# A nanobody against dinitrogenase iron-molybdenum cofactor biosynthesis protein

The target was a bacterial dinitrogenase iron-molybdenum cofactor biosynthesis protein.

Target sequence: MRIAFTVFDKDKMIIDESFGRAKLFLVYDSGEKKWEEFENVQNFKAPQGAGLQAAQTIINANVDVVISKNIGPKAFNLLRSQNIKIYTTDEKDIKIVLKLFLEGKLEELKDPNQFGMG

Starting nanobody, numbered sequentially: QVQLQESGGGLEQPGGSLRLSCATSGVTKDLNFMGWYRQAPGKQRELVATFLFDLGPLYADFVEGRFTISRDNAKNTVYLQMNGLRPEDTAVYYCHALRFNFRTMKPTEYWGQGTQVTVSS

Predicted complex (target, then binder):
Amino acid sequence: MRIAFTVFDKDKMIIDESFGRAKLFLVYDSGEKKWEEFENVQNFKAPQGAGLQAAQTIINANVDVVISKNIGPKAFNLLRSQNIKIYTTDEKDIKIVLKLFLEGKLEELKDPNQFGMG
Amino acid sequence: QVQLQESGGGLEQPGGSLRLSCATSGVTKDLNFMGWYRQAPGKQRELVATFLFDLGPLYADFVEGRFTISRDNAKNTVYLQMNGLRPEDTAVYYCHALRFNFRTMKPTEYWGQGTQVTVSS
Repeated sequence: MRIAFTVFDKDKMIIDESFGRAKLFLVYDSGEKKWEEFENVQNFKAPQGAGLQAAQTIINANVDVVISKNIGPKAFNLLRSQNIKIYTTDEKDIKIVLKLFLEGKLEELKDPNQFGMG
Repeated sequence: QVQLQESGGGLEQPGGSLRLSCATSGVTKDLNFMGWYRQAPGKQRELVATFLFDLGPLYADFVEGRFTISRDNAKNTVYLQMNGLRPEDTAVYYCHALRFNFRTMKPTEYWGQGTQVTVSS
């Protein structure tokens, strides 16, 4: 299983606030027990916005689970169409977030929350 | 099945030290967590320190650098070195392990019987 995190600061392992605008992604591969880093490469001339381009990066990285604080409707729907599960958290420390995920204590998103004023 | 056996608890003075040990037996390969929780009377069980996959240790904030978790894989044993003990560290300390089944997305947790640590006032 491959678990992706949106990352603001990879040295401190801090989650980014937004999926589409995340600085990069860290992916934990539970089978190989190692971390991989993926740039959030954005083409500003593309018709797809940041969220869809980020979602395509995640799909191309063979990710099964995304953990992000916020995600917009277009990215959410594209990831879900590929059977990628999405979890949310208010916690910023990736180690703590991964612990909570494995304990079954993170909330799975059933709907986008980029406008998640609640 | 995983079995956990704590040892090393006891009575200590403030500022003193104790070393807790947790021997593991059974199928211990692929444990995702291996570490320590504590429970003081009338309080909920809380994390003290744990190993999390290949990521170094994770400590609770109240540890404040006073405790160190370590492991000896050859002996299947995890240790908690407790320095600078305070009366508020008085609790039952439990060894804890977790295995996550990535097919079912479900955790299985394993707990020891606990060892009492008492720090006199």

Every structure and binding outcome described here was predicted by computation, and none was measured.

## The CDR3 and CDR2 contacts

The first design made the mutation F100N in the binder's CDR3, where the phenylalanine had rested against target L102. It was expected to be a far weaker binder than the starting nanobody, which remained the running best. No reliable bound arrangement emerged, so there were no new contacts to inspect. A small polar amide was probably a poor substitute for a ring lying on a leucine.

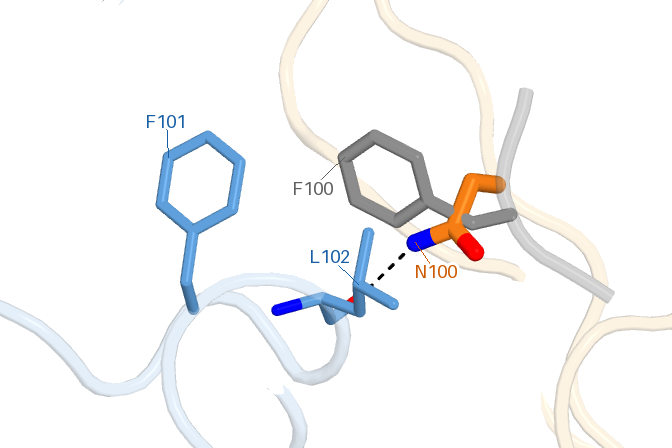
F100N beside target F101 and L102, with the old side chain in gray, the new one in orange and target residues in blue. In every panel, a dashed line is a polar contact in that particular model; the discussion ignores those that don't recur across predictions.

In CDR2, F53W enlarged a ring that had only grazed target Y28. Predicted binding was about the same as for the starting sequence, and the mutation was not kept. The tryptophan settled more fully against Y28, but the added aromatic contact apparently counted for little.

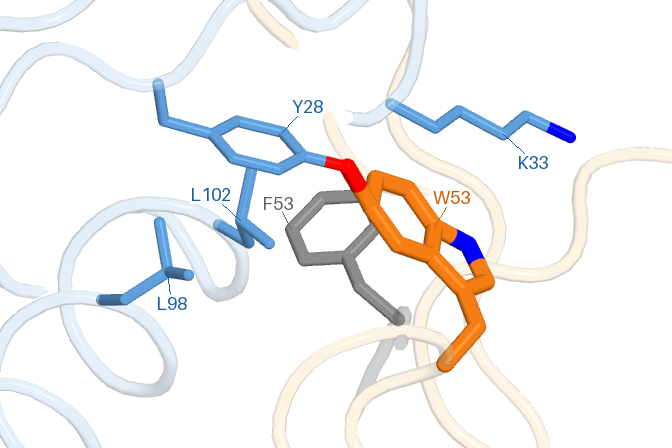
F53W with target Y28, K33, L98 and L102.

F100V put a short, branched side chain in place of the CDR3 ring on target L102. This design was expected to be a weaker binder than the start. Valine still reached L102, but binder F33 lost its contact with target E103, and framework Y37 its hydrogen bond to that glutamate. The smaller residue may have changed how the neighboring surface was seated.

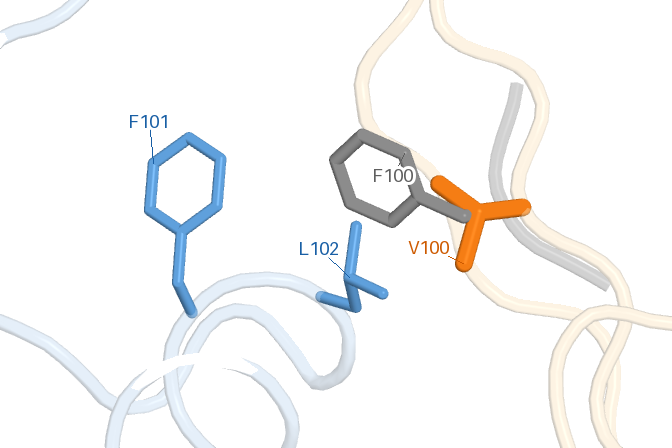
F100V next to target F101 and L102.

The mutation L98N replaced a CDR3 leucine that lay against target E103. The result was expected to be a stronger binder and became the running best, so L98N was carried forward. The asparagine formed a hydrogen bond to the backbone of target L102, which plausibly suited this spot better than a hydrocarbon beside a charged residue. CDR3 also gained contacts: F100 with target F101, M105 with target Y87, and P107 with target G104. Binder E109 no longer sat close to the like charge of E103, while binder D30 lost its salt bridge to target K33 and binder F102 left target L102.

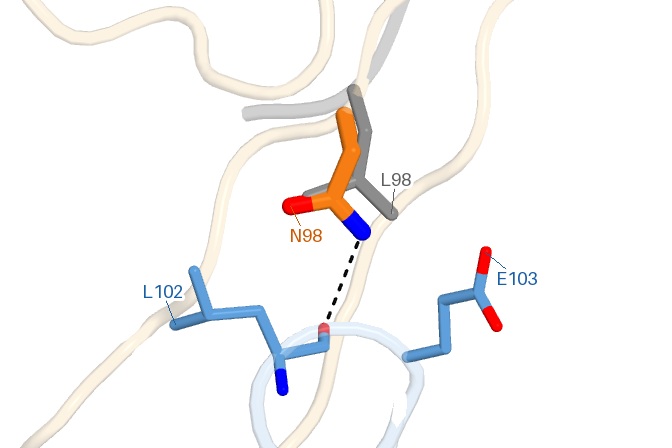
The binder's L98N mutation near target L102 and E103.

On this new background, F100M exchanged the ring, which now touched both target F101 and L102, for a flexible chain. The expectation was a weaker binder than the running best. Methionine held on to L102 but not F101, and binder F102 regained target L102. Losing the contact between the aromatic rings may have been the cost.

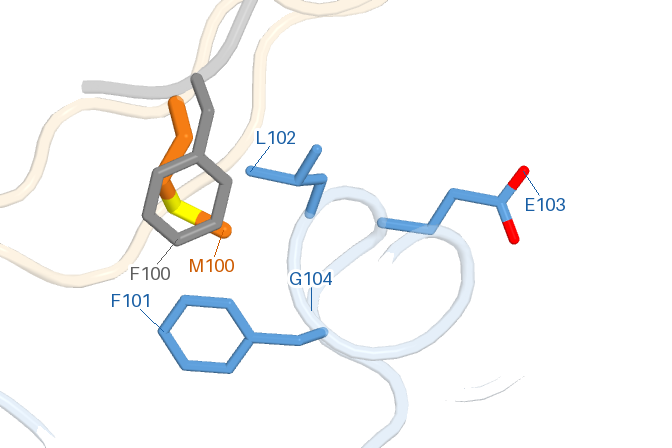
F100M among target F101, L102, E103 and G104.

L58I moved the branch point of a CDR2 side chain that had been only just in reach of target I96 and K99. The design was expected to bind about as well as the running best, which stood. Isoleucine leaned on target K95 and binder F102 touched target L102, while binder D54 lost a hydrogen bond to target W35. These shifts either offset one another or mattered little.

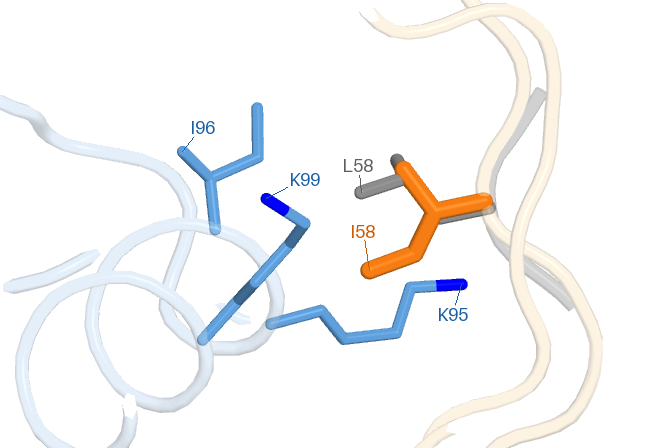
L58I alongside target K95, I96 and K99.

## The end of the target helix

With F100L, a leucine took the place of the binder's ring on target F101 and L102. A far weaker binder was expected. Leucine still touched both residues, so the local contacts did not explain the size of the drop, although a flat ring may have fitted them better. Farther off, binder D54 lost its hydrogen bond to target W35 and met target K33, binder L55 came away from target K95, and binder F102 picked up target L102.

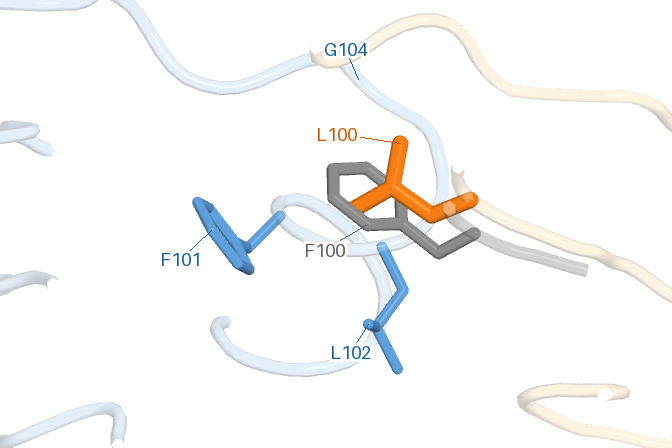
F100L with target F101, L102 and G104.

N98R placed a long, positively charged residue where the binder's asparagine had bonded to the backbone of target L102. This design was expected to be a much weaker binder than the running best, and it could not be placed on the target with confidence. Although acidic target E103 was nearby, arginine was probably too long for a site that had accommodated leucine and favored asparagine.

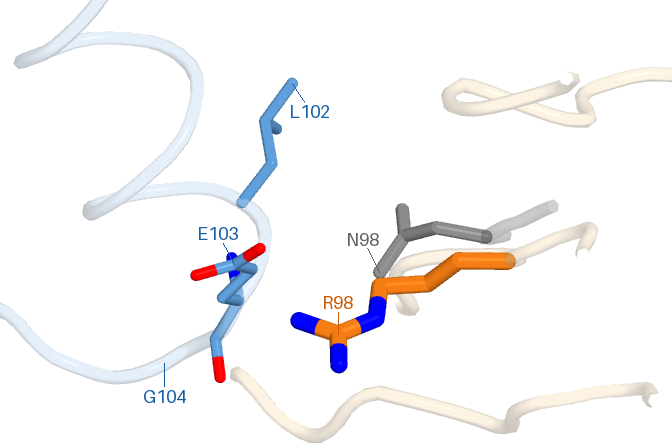
N98R near target L102, E103 and G104.

Further along CDR3, P107V replaced a proline that sat against target E103 and G104. It, too, was expected to give a far weaker binder. Valine kept E103 but lost G104; elsewhere, binder T50 parted from target K99 and binder F102 met target L102. Proline restricts the backbone, so it may have been holding the loop in a shape that fitted the end of the helix.

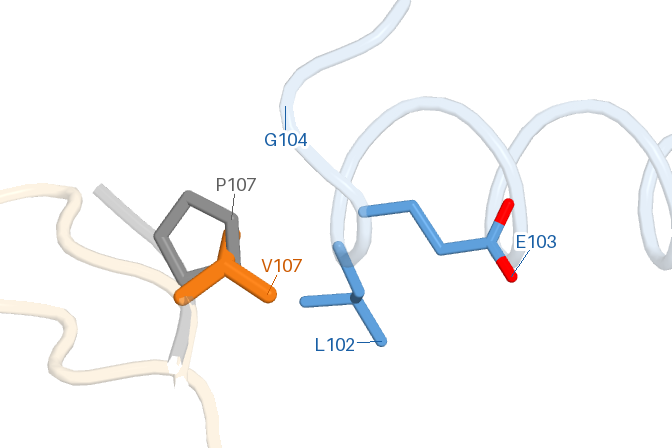
P107V beside target L102, E103 and G104.

## CDR1 and CDR2 along the helix face

F33Y added a hydroxyl to a CDR1 ring that touched target L102 in the running best. The tyrosine design was expected to be a weaker binder. It nevertheless kept L102, reached target K99 and formed a hydrogen bond with target E103, while the bond between binder D54 and target W35 disappeared. The local gains did not account for the outcome; perhaps taking the hydroxyl out of water cost more than its new bond returned.

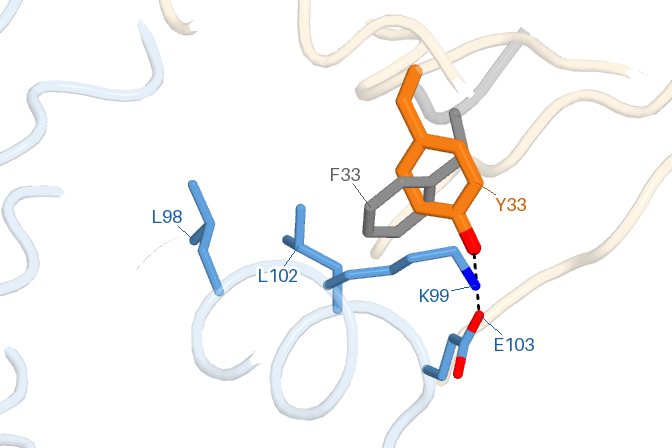
The binder's F33Y mutation with target L98, K99, L102 and E103.

At the same position, F33W swapped the phenylalanine on target L102 for a larger, double ring. Again the design was expected to bind more weakly than the running best. Tryptophan lay against target K99 instead of L102. Binder F102 gained target L102, but binder N98 and D54 lost their hydrogen bonds to the target, and binder P107 lost target G104. Together with the tyrosine result, this suggested little room for anything larger than phenylalanine.

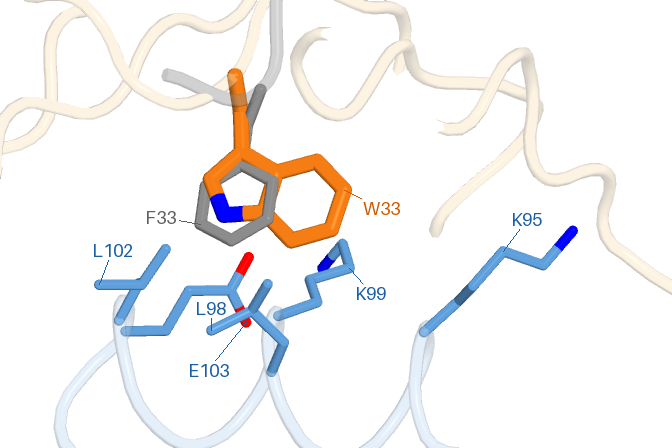
F33W among target K95, L98, K99, L102 and E103.

The CDR2 mutation T50R put arginine in place of a threonine that rested on target K99. The prediction was for a much weaker binder, and no trustworthy model of the complex was obtained. A bulky positive side chain facing a lysine would probably have brought both repulsion and crowding.

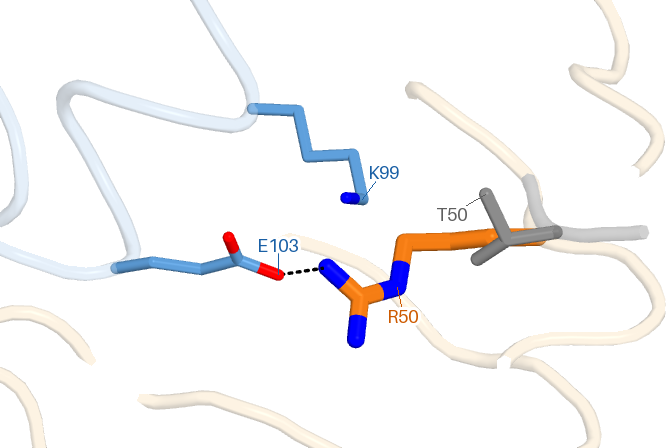
T50R and target K99.

## The edges of the interface

Binder F102, in CDR3, covered a patch formed by target M1, I3 and S30, and F102L reduced it to leucine. This design was expected to be a weaker binder than the running best. The leucine retained only M1, which binder F100 now touched as well. The broader ring seemed necessary to span the patch.

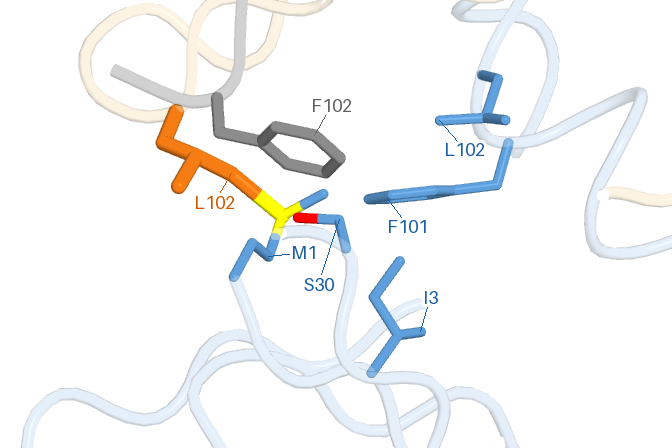
The binder's F102L mutation with target M1, I3, S30, F101 and L102.

F53T removed a CDR2 ring that, in the running best, lay against target Y28, L98 and L102. The design was expected to be neither a stronger nor a weaker binder, and the phenylalanine stayed. Threonine touched only Y28, while binder F102 met target L102 and binder E109 drew near the like charge of target E103. Since both a larger and a smaller residue had been tolerated, position 53 appeared to contribute little.

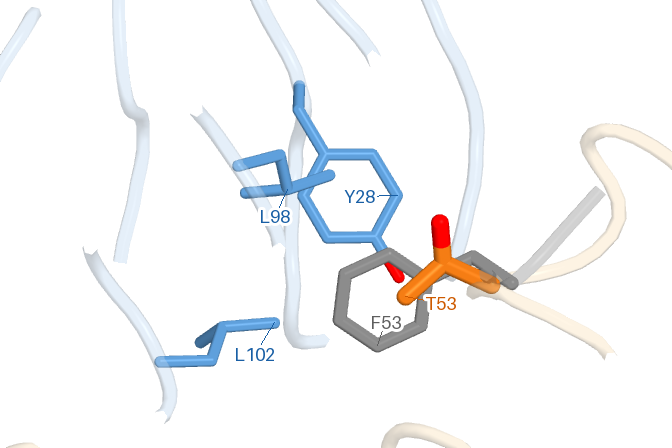
F53T near target Y28, L98 and L102.

E109H took the negative charge off a CDR3 residue that had been in marginal contact with target E103. A weaker binder than the running best was expected. Histidine lay against E103 and hydrogen-bonded to its backbone, and binder F102 gained target L102, but binder D54 lost its bond to target W35. The contacts offered no clear explanation, since that same bond had been lost with L58I at no evident cost.

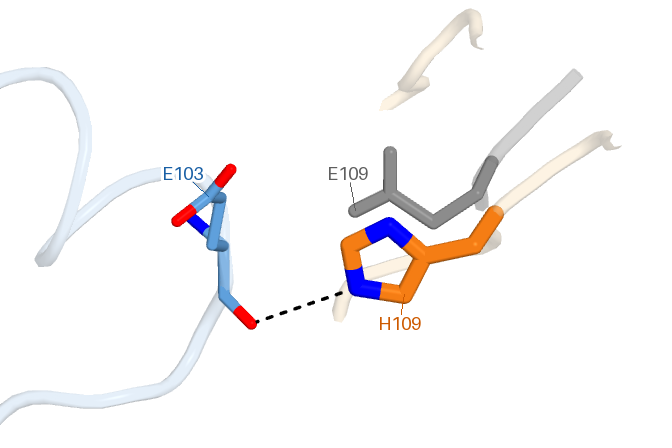
E109H beside target E103.

In CDR1, N32L replaced an asparagine touching target L102 with a hydrophobic residue of similar size. The mutation was expected to make the nanobody a weaker binder and was not kept. Leucine made the same contact, and binder F102 also reached target L102. No lost contact accounted for the result, though the asparagine may have better suited the loop's shape or its exposure to water.

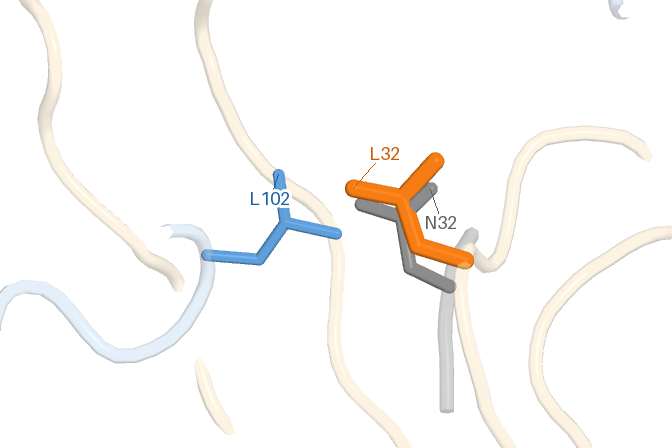
N32L next to target L102.

## CDR2 at target K99 and W35

T50D introduced a negative charge where the binder's threonine lay against target K99. This design was expected to be a stronger binder, and it became the running best, carrying T50D forward with L98N. Aspartate kept the contact with K99 and added a salt bridge to it. Charge pairing was the likely reason, consistent with the opposite outcome for arginine. Binder D54 also gained contact with target Y28 and K33, including a hydrogen bond to Y28. Meanwhile, binder Y37 lost its bond to target E103, binder L52 left K99, and binder F53 left Y28.

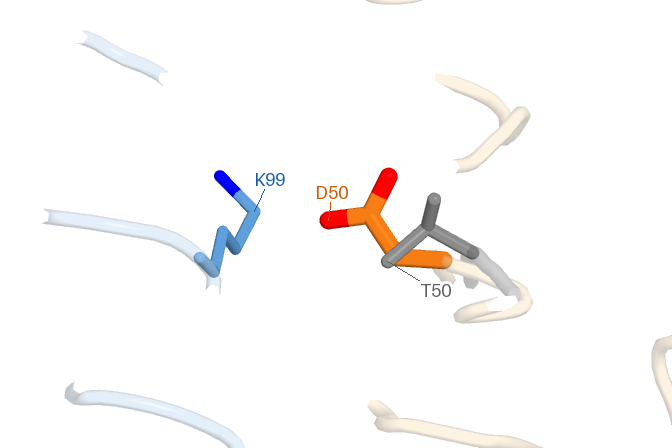
T50D with target K99.

D54A then trimmed that CDR2 aspartate, which touched target Y28 and K33, hydrogen-bonded to Y28, and bonded through its own backbone to target W35. The alanine design was expected to be a stronger binder still and took over as the running best. It preserved the backbone bond and nestled against both Y28 and W35, while binder L55 gained target I94. A methyl group probably suited these aromatic residues better than a carboxylate, which is costly to shield from water, even though the bond to Y28 was given up.

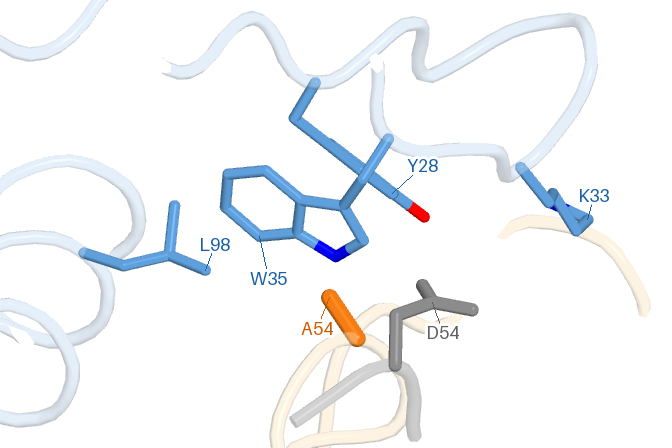
D54A among target Y28, K33, W35 and L98.

## CDR3 at target F101

F100M was tried again, now alongside T50D, D54A and L98N, with the binder's ring still lying on target F101 and L102. This time the design was expected to bind about as well as the running best, which kept its phenylalanine. As before, methionine touched L102 but not F101, and binder F102 gained target L102; binder M105 also lost target Y87. The contacts did not show why the outcome differed, but the altered CDR2 may have made the interface less dependent on this ring.

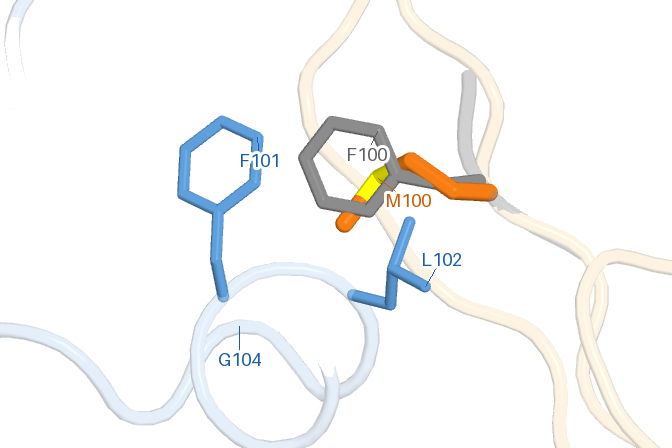
F100M near target F101, L102 and G104.

## The whole interface

The best design overall carried T50D, D54A and L98N. It was expected to be a far stronger binder than the starting nanobody, and its interface was predicted with confidence.

Final sequence: QVQLQESGGGLEQPGGSLRLSCATSGVTKDLNFMGWYRQAPGKQRELVADFLFALGPLYADFVEGRFTISRDNAKNTVYLQMNGLRPEDTAVYYCHANRFNFRTMKPTEYWGQGTQVTVSS

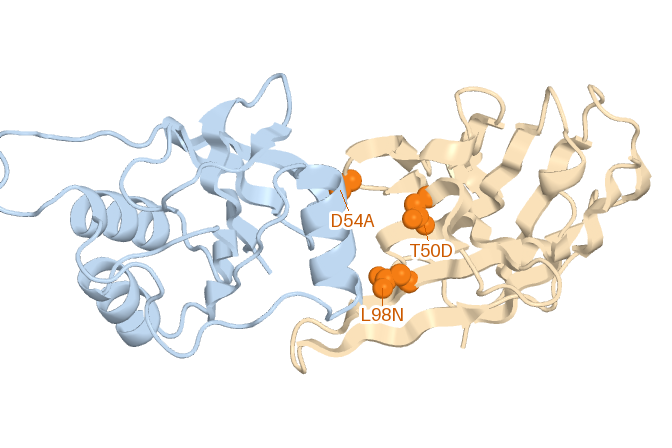
The final complex, with the target in pale blue, the binder in pale orange and the side chains that differ from the start as orange spheres.

The predictions favored a binder that covered the target helix from I94 to E103 and the patches on either side. Along the helix, they preferred short polar side chains with specific partners: aspartate at binder position 50 for target K99, and asparagine at binder position 98 for the backbone of target L102. Framework Y37 also hydrogen-bonded to K99. Beside target Y28 and W35, they favored a small nonpolar residue at binder position 54, with its backbone bond to W35 intact.

Elsewhere they favored phenylalanine at binder positions 33, 100 and 102, respectively against the helix face, against target F101 and L102, and across target M1, I3 and S30. Proline was preferred at binder position 107, at the helix's end. Binder N32 and E109 each fared better than the replacement tried, even though E109 ended up near the like charge of target E103. Binder L52, L55, P57 and M105 also made contacts but were never varied, while positions 53 and 58 tolerated the changes made.

The predictions argued against arginine at binder positions 50 and 98, larger rings at 33, leucine at 102 and valine at 107. At position 100 they disfavored asparagine, valine and leucine, and tolerated methionine only once both CDR2 mutations were in place. Extra contacts alone were a poor guide: F33Y and E109H each made a new hydrogen bond, yet both were expected to be weaker binders.